# Designing a minibinder against RsfS

The target was the ribosomal silencing factor RsfS from Bacteroidota.

Target sequence: MKKTKKGIADITQQELTDAIVEAIRIKKGEGITGLDLTHLNTSICNAFVIAHGSSSVQVKAIAESVEDQVRDLHQRKPYHREGFENSHWILLDYGSIIVHVFLKNYRDFYDLEGLWADGHRTDYAS

Starting binder: MIEFEQKVGKGYEPLDAEEVIFAIKPGENVVLEQELRDPSGNVIARLYAVKVGDEYDLAFEYQEEVRDSYKVRTIMAAHEMEIRKIFEAAAQ

Computed backbone of the complex, before any changes:
């Protein structure tokens, strides 16, 4: 019997990040920013991926695109999803990566990048 | 209803709210307070840093409806990191 690679939970964090970023691009998400937190003494996660949309409809579509892409490519569901009711700030927890999709004015209000400024930032082209 | 908890290892442990309020409210050992507000200006969570002897402890106060919110925890974790840096620097 041949050993399959499907179902192995050993996708790299970079592979997961790539799927998330591509999913955000597909729905025209903006300001796609990674924050690497691995050097910080925190247990929350290894990294954030943060992006925004210009309407709550687009924010929801971006977050659903992330769920679809990660499911289709890597057969993973988020451990936790939050914020779909009004889609002002949607959070998808994949364990090593937490995805934050904001409506633009809510991104500015909460300023996660400022709160987590010690994180190592990567800007992805939209 | 306001709920209080303390970070214990990977999780949070409920605290006796009456005891926490008594220790924090008088302010003698409270050295830092951070609050989270919603866009309407309502305070929905607070973080207190309390000095206990030569060390410090953290108490987190949440409105009941946001206690389990990962979004709120994300913000409060950033405040926790900032407070730990302050106390680590002061202990040098």
């Amino acid at each position: 019997m041949k050993k399959t690679k499907k179902g192995i939970a050993d996708i790299t964090q970079q592979e997961l990040t790539d799927a998330i970023v591509e999913a955000i691009r597909i729905k025209k998400g903006e300001g796609i920013t990674g924050l690497d937190l691995t050097h910080l003494n925190t247990s929350i996660c290894n990294a954030f991926v943060i992006a925004h949309g210009s309407s709550s409809v687009q924010v929801k579509a971006i977050a659903e695109s992330v769920e679809d892409q990660v499911r289709d490519l890597h057969q993973r569901k988020p451990y936790h999803r939050e914020g779909f009711e009004n889609s002002h700030w949607i959070l998808l927890d994949y364990g090593s990566i937490i995805v934050h999709v904001f409506l633009k004015n809510y991104r500015d209000f909460y300023d996660l990048e400022g709160l987590w400024a010690d994180g190592h930032r990567t800007d992805y082209a939209s | 209803m306001i709920e209080f908890e303390q970070k214990v290892g990977k999780g949070y442990e409920p605290l006796d709210a009456e005891e926490v309020i008594f220790a924090i409210k008088p302010g003698e050992n409270v050295v830092l307070e951070q609050e989270l507000r919603d866009p309407s200006g309502n305070v929905i969570a607070r973080l207190y840093a309390v000095k206990v002897g030569d060390e410090y402890d953290l108490a987190f106060e949440y409105q009941e409806e946001v206690r389990d919110s990962y979004k709120v925890r994300t913000i409060m974790a950033a405040h926790e990191m900032e407070i730990r840096k302050i106390f680590e620097a002061a202990a040098q």

All structures were models, and every effect on binding was predicted from them rather than measured.

## The binder's second helix

Trial 1 scored binder Ala77 to Gly with Lys85 to Ile. Predicted verdict: a large loss against the baseline, meaning the best design so far, here the starting binder. Ala77 had rested against target Ile44 and Trp116, while Lys85 had formed a salt bridge with target Asp118. The variant could not be placed reliably. Glycine may have loosened the helix, and isoleucine could not pair with a charge, but their effects were not separated.

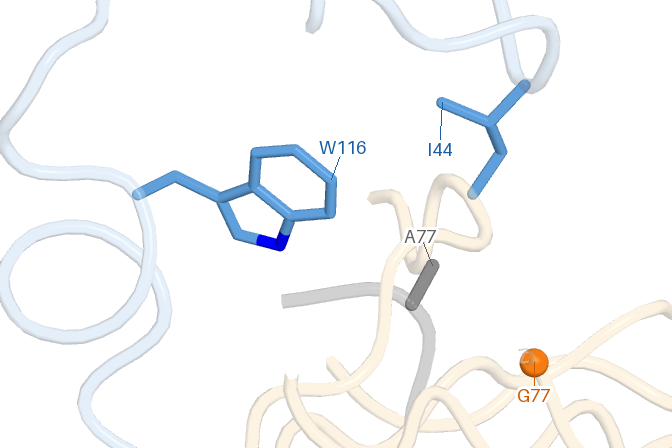
Ala77 to Gly, overlaid on the baseline pose near target Ile44 and Trp116, with the old residue gray, the new orange and the target blue. The close-ups each come from a single predicted structure, whose polar contacts are dashed; the discussion ignores those that don't recur across predictions.

Trial 2 logged Lys71 to Tyr with Arg73 to Ala. Predicted affinity for the target: worsened. Lys71 had lain against target Glu82, Trp89 and Leu91 and hydrogen-bonded to the Trp89 backbone, whereas Arg73 had only grazed target Ile44. Losing the lysine seemed the likelier cause, although the variant's position was too uncertain to reveal new contacts.

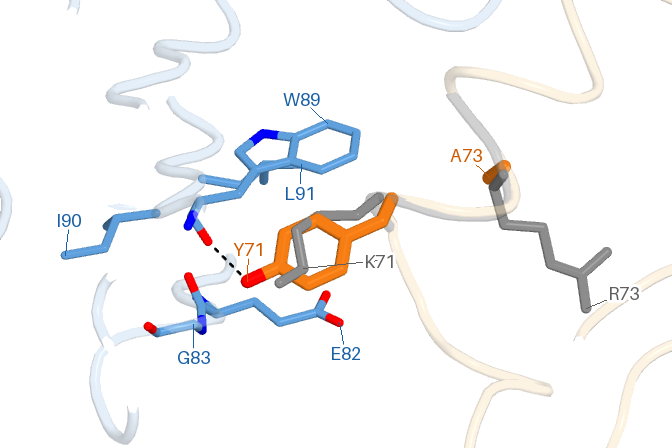
Lys71 to Tyr and Arg73 to Ala, with target Glu82, Trp89 and Leu91.

In trial 3, the Ile75 to Ala variant's predicted affinity sank far below the baseline. Ile75 had nestled among target Trp89, Tyr110 and Leu115, and no dependable binding arrangement emerged without it. Alanine's methyl group was probably too small to fill that hydrophobic space.

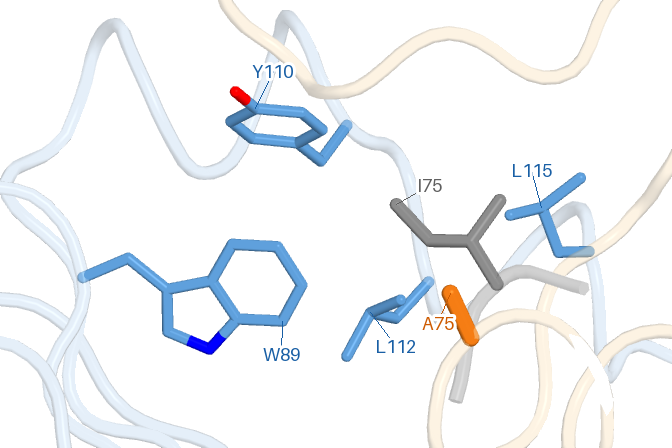
Ile75 to Ala, overlaid on the baseline pose among target Trp89, Tyr110, Leu112 and Leu115.

Trial 4 scored Arg73 to Val with Thr74 to Phe. Predicted verdict: a large loss. Unlike the peripheral Arg73, Thr74 had been closely engaged, touching target Phe48 and Leu112 while its backbone hydrogen-bonded to target Trp116. The modelled complex became unreliable. A phenyl ring may have been too bulky here, though valine's poor fit to helices could also have contributed.

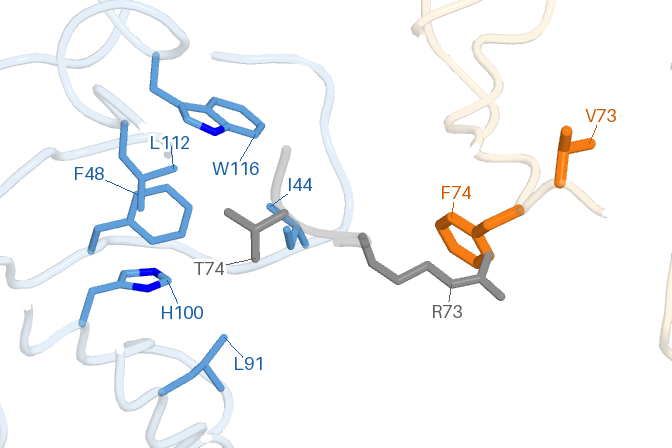
Arg73 to Val and Thr74 to Phe, overlaid on the baseline pose near target Ile44, Phe48, Leu112 and Trp116.

Trial 5 logged Ala77 to Thr. Predicted affinity: much worse. Alanine had fitted against target Ile44 and Trp116, but the threonine variant found no convincing placement. Its branched side chain may have crowded those neighbors or strained the helix. Together with trial 1, this suggested a preference for a small, helix-favoring residue.

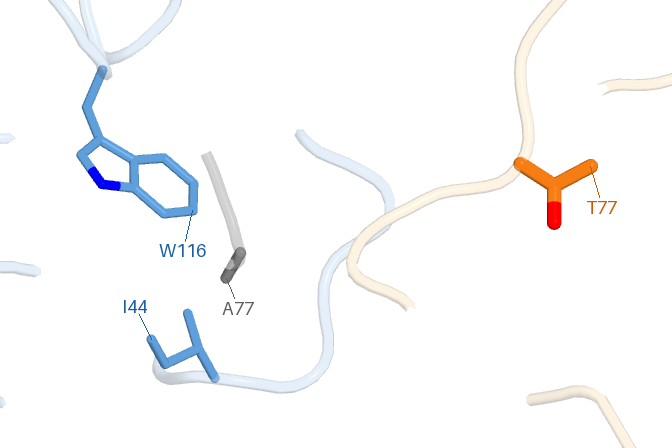
Ala77 to Thr, overlaid on the baseline pose beside target Ile44 and Trp116.

In trial 6, with Lys71 to Ile and Thr74 to Ser, predicted affinity fell far below the baseline. The new contacts could not be trusted. Isoleucine lacked the amino group to bond with the target's Trp89 backbone, and serine offered less surface to target Phe48 and Leu112, so either change could have mattered.

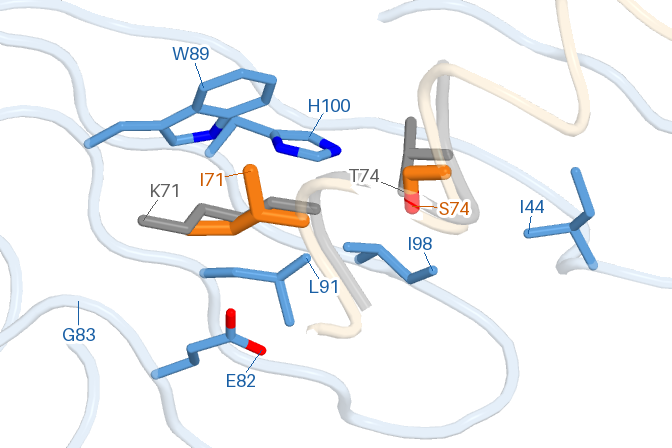
Lys71 to Ile and Thr74 to Ser, with target Glu82, Trp89, Leu91 and His100.

## Around target Tyr110 and Leu115

Trial 7 scored Asp38 to Trp. Predicted verdict: a loss. Asp38, in a binder loop, had only brushed target Phe109 and Tyr110, whereas tryptophan settled against Tyr110. That closer contact did not explain the result. Aspartate often stabilizes turns, so it may have been holding the loop in shape.

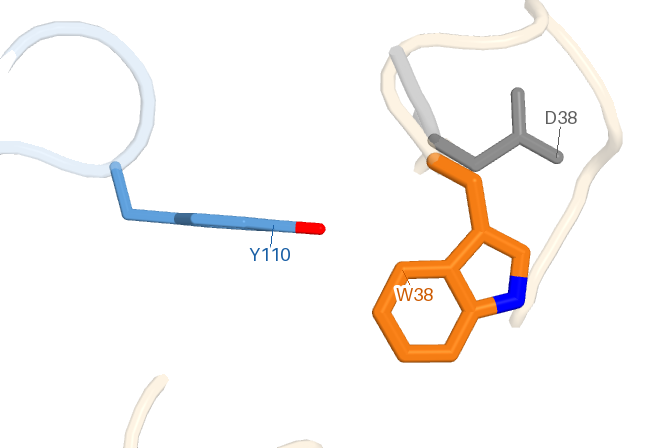
Asp38 to Trp beside target Tyr110.

Trial 8 logged Ile75 to Leu with Ala78 to Asn, both in the second helix. Predicted affinity: worsened. Leucine kept target Trp89 and Tyr110 but lost Leu115. Asparagine retained alanine's contacts with target Leu115 and Trp116 and added a hydrogen bond to the Leu115 backbone. Elsewhere, binder Pro39 reached target Tyr110, while binder Thr74 lost target Leu112. Poorer packing along the helix may have outweighed the additions.

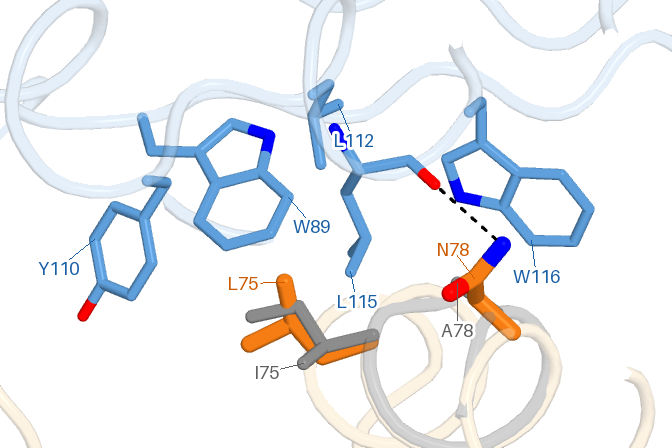
Ile75 to Leu and Ala78 to Asn, with target Trp89, Tyr110, Leu115 and Trp116.

In trial 9, with binder Ile44 to Leu and Ala78 to Lys, predicted affinity rose above the baseline. Both substitutions were carried forward, the first to be kept. Lys78 preserved the packing against target Leu115 and Trp116, bonded to the Leu115 backbone and formed a salt bridge with target Asp118. Binder Leu36 also gained target Tyr110, while binder Ala77 lost target Trp116. Lysine's hydrocarbon stem and charged tip plausibly suited a hydrophobic patch bordered by an acid. Position 44, in the binder's second strand, made no lasting target contact with either residue, but an indirect contribution remained possible.

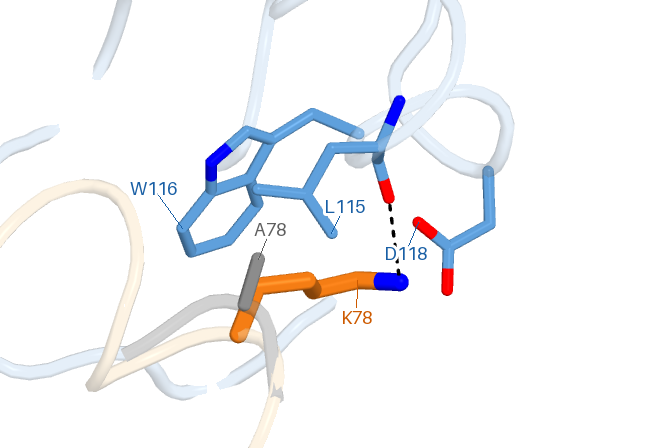
Ala78 to Lys, with target Leu115, Trp116 and Asp118.

Trial 10 scored Asp38 to Thr. Predicted verdict: a large loss. Although aspartate had scarcely met target Phe109 and Tyr110, replacing it left the binder's placement unresolved. As with tryptophan, a role within the loop seemed more plausible than a lost target contact.

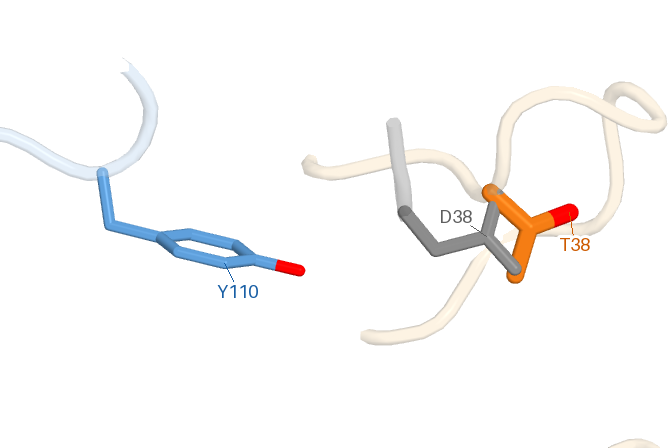
Asp38 to Thr, overlaid on the baseline pose near target Tyr110.

## The target's strands and aromatic patch

Trial 11 logged Leu36 to His with Tyr70 to Phe. Predicted affinity: much worse. Position 36, in the binder's first strand, lost its hold on target Tyr110. In the second helix, Phe70 kept target His80 and Leu91 and its backbone hydrogen bond to target Glu82, but no longer reached Asp93. The binder also shifted on the target. Removing either leucine's nonpolar surface or tyrosine's hydroxyl could have been responsible.

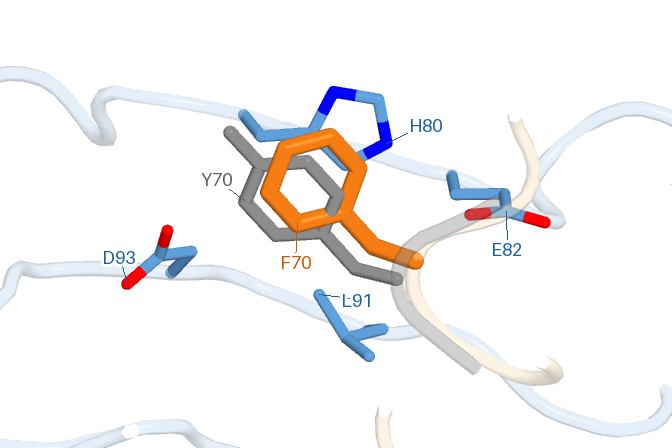
Tyr70 to Phe, with target His80, Glu82, Leu91 and Asp93.

In trial 12, with Lys71 to Ile and Ile75 to Leu, predicted affinity dropped below the baseline. Ile71 still touched target Glu82, Trp89 and Leu91, but lacked lysine's hydrogen bond. Leu75 again missed target Leu115, suggesting that branching mattered even at equal size. Binder Pro39 also replaced Leu36 against target Tyr110.

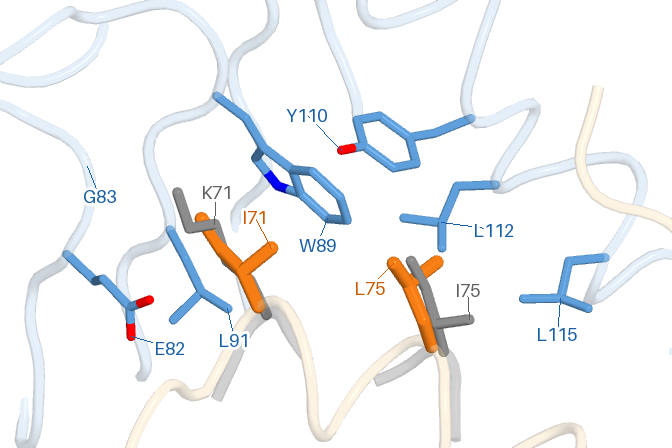
Lys71 to Ile and Ile75 to Leu, with target Glu82, Trp89, Leu91, Tyr110 and Leu115.

Trial 13 scored Ser69 to Lys. Predicted verdict: a large loss. Serine, just before the second helix, had hydrogen-bonded to target Glu82. Lysine offered a complementary charge, yet yielded no credible complex. The site probably needed a short polar group at the proper distance.

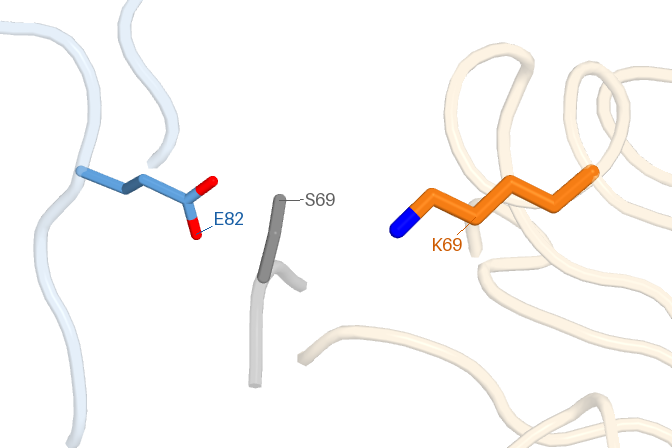
Ser69 to Lys, overlaid on the baseline pose beside target Glu82.

Trial 14 logged Asp38 to Leu with Lys78 to Arg. Predicted affinity: much worse. The model was too uncertain to show whether arginine kept lysine's contacts with target Leu115, Trp116 and Asp118. Because both single substitutions of Asp38 had fared poorly, the loss could not be pinned on arginine.

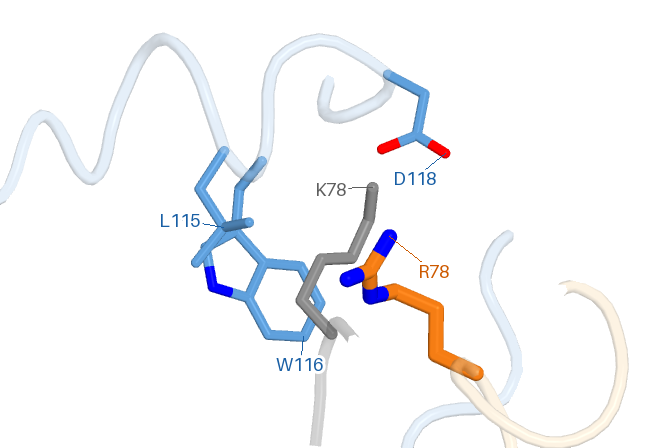
Lys78 to Arg, overlaid on the baseline pose near target Leu115, Trp116 and Asp118.

In trial 15, the Pro39 to Met variant's predicted affinity climbed above the baseline, and the substitution was kept. Both residues lay against target Tyr106 and Phe109, so the partners alone did not explain the gain. Flexible methionine may have fitted those rings more closely or allowed the binder loop to relax.

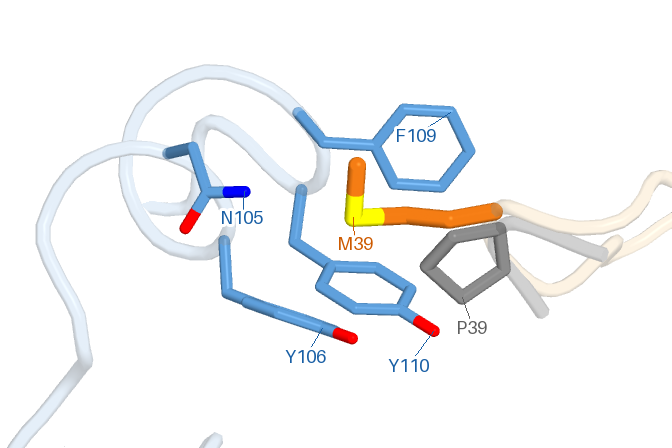
Pro39 to Met, with target Asn105, Tyr106, Phe109 and Tyr110.

Trial 16 scored Tyr70 to Pro. Predicted verdict: a loss. Proline retained target His80 and Leu91 but lost Asp93, and the backbone hydrogen bond to target Glu82 passed to binder Lys71. Proline's short reach and missing amide hydrogen were plausible causes.

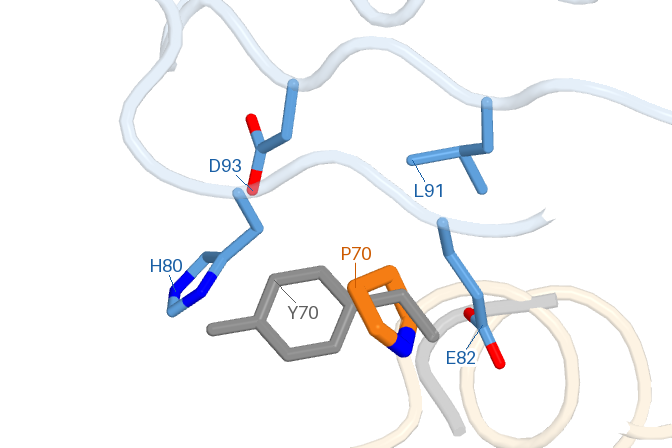
Tyr70 to Pro, with target His80, Glu82, Leu91 and Asp93.

Trial 17 logged Met39 to Tyr with Tyr70 to Asp. Predicted affinity: worsened. Tyr39 still met target Tyr106 and Phe109. Asp70 kept target His80, Leu91 and the backbone bond to Glu82, but brought a negative charge near target Asp93. Repulsion may have outweighed a new backbone bond from binder Lys71 to target Glu82 and new packing of binder His79 against target Leu115. The effect of Tyr39 was not isolated.

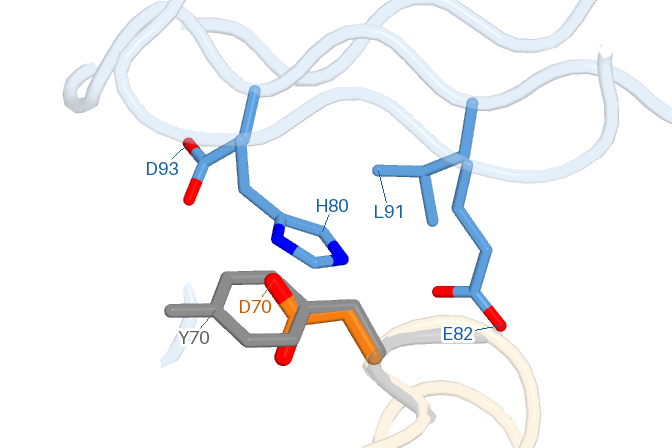
Tyr70 to Asp, with target His80, Glu82, Leu91 and Asp93.

## The rim near target Asp111 and Leu115

In trial 18, with binder His79 to Met and Glu82 to Tyr, predicted affinity stayed about level with the baseline, and neither was kept. Met79 gave up histidine's faint contact with target Leu115. Tyr82 removed a negative charge near target Asp118 and bonded to the Leu115 backbone. Binder Lys10 and Tyr12 gained target Asp111 and Leu115, respectively, but binder Thr74 and Lys78 lost their hydrogen bonds to target Trp116 and Leu115. These changes may have cancelled out.

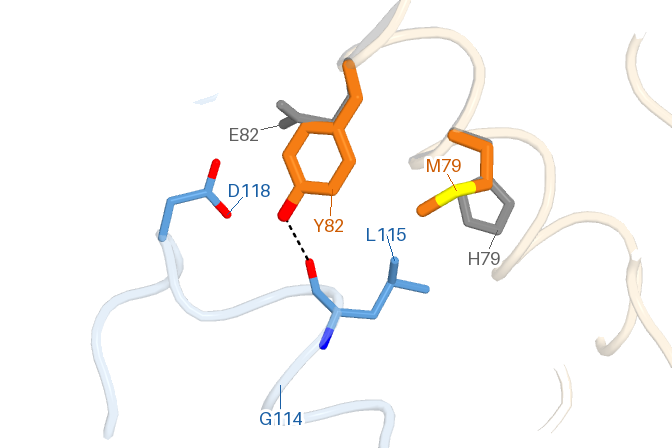
Binder His79 to Met and Glu82 to Tyr, with target Gly114, Leu115 and Asp118.

Trial 19 scored Phe22 to Glu with His79 to Leu. Predicted verdict: a gain, and both were kept. Position 22, in the first helix, had no stable target contact before or after, and Leu79, like histidine, only skimmed target Leu115. The new contacts arose in a binder loop: Lys10 formed a salt bridge with target Asp111, while Gly11 and Tyr12 hydrogen-bonded to the backbones of target Phe109 and Tyr110, respectively. The benefit appeared indirect and could not be assigned to either substitution.

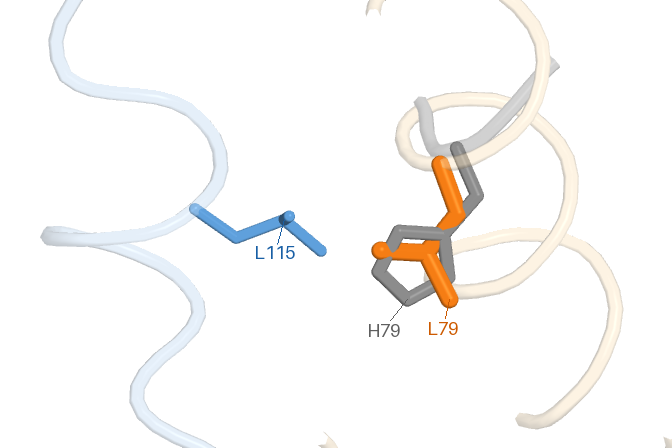
His79 to Leu beside target Leu115.

## The whole interface

The best design carried Phe22 to Glu, Pro39 to Met, Ile44 to Leu, Ala78 to Lys and His79 to Leu. Its interface was modelled with confidence, and its predicted binding was far better than that of the starting binder.

Final binder: MIEFEQKVGKGYEPLDAEEVIEAIKPGENVVLEQELRDMSGNVLARLYAVKVGDEYDLAFEYQEEVRDSYKVRTIMAKLEMEIRKIFEAAAQ

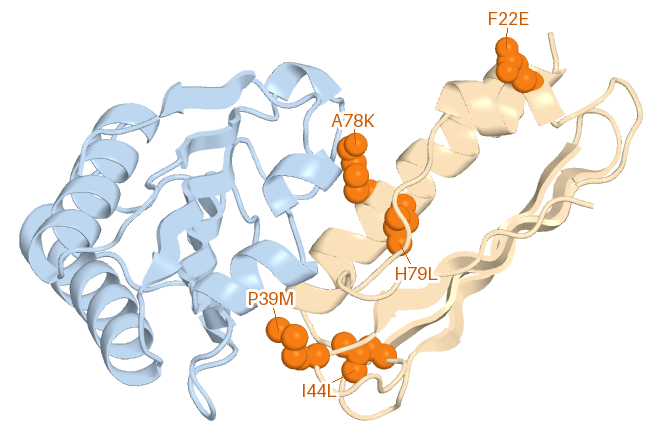
The final complex, with the target pale blue, the binder pale orange and side chains that differ from the start as orange spheres.

The predictions favored a binder anchored by its second helix. Tyr70 and Lys71 supplied long side chains with polar tips against the target's strands, and Ile75 supplied branched hydrophobic bulk among target Trp89, Tyr110 and Leu115. Binder Ser69, Thr74 and Ala77 appeared best left compact, while Lys78 and Lys85 offered positive charges to target Asp118.

Beyond that helix, the favored design placed nonpolar Leu36 and Met39 against the target's aromatic patch, retained Asp38, and used Lys10 through Tyr12 for polar contacts at the rim. The models argued against shrinking binder position 75, enlarging 69 or 77, replacing Asp38, or putting proline at 70. Less directly, paired substitutions cautioned against a bulky ring at 74, losing the lysine at 71, and placing an acid beside target Asp93.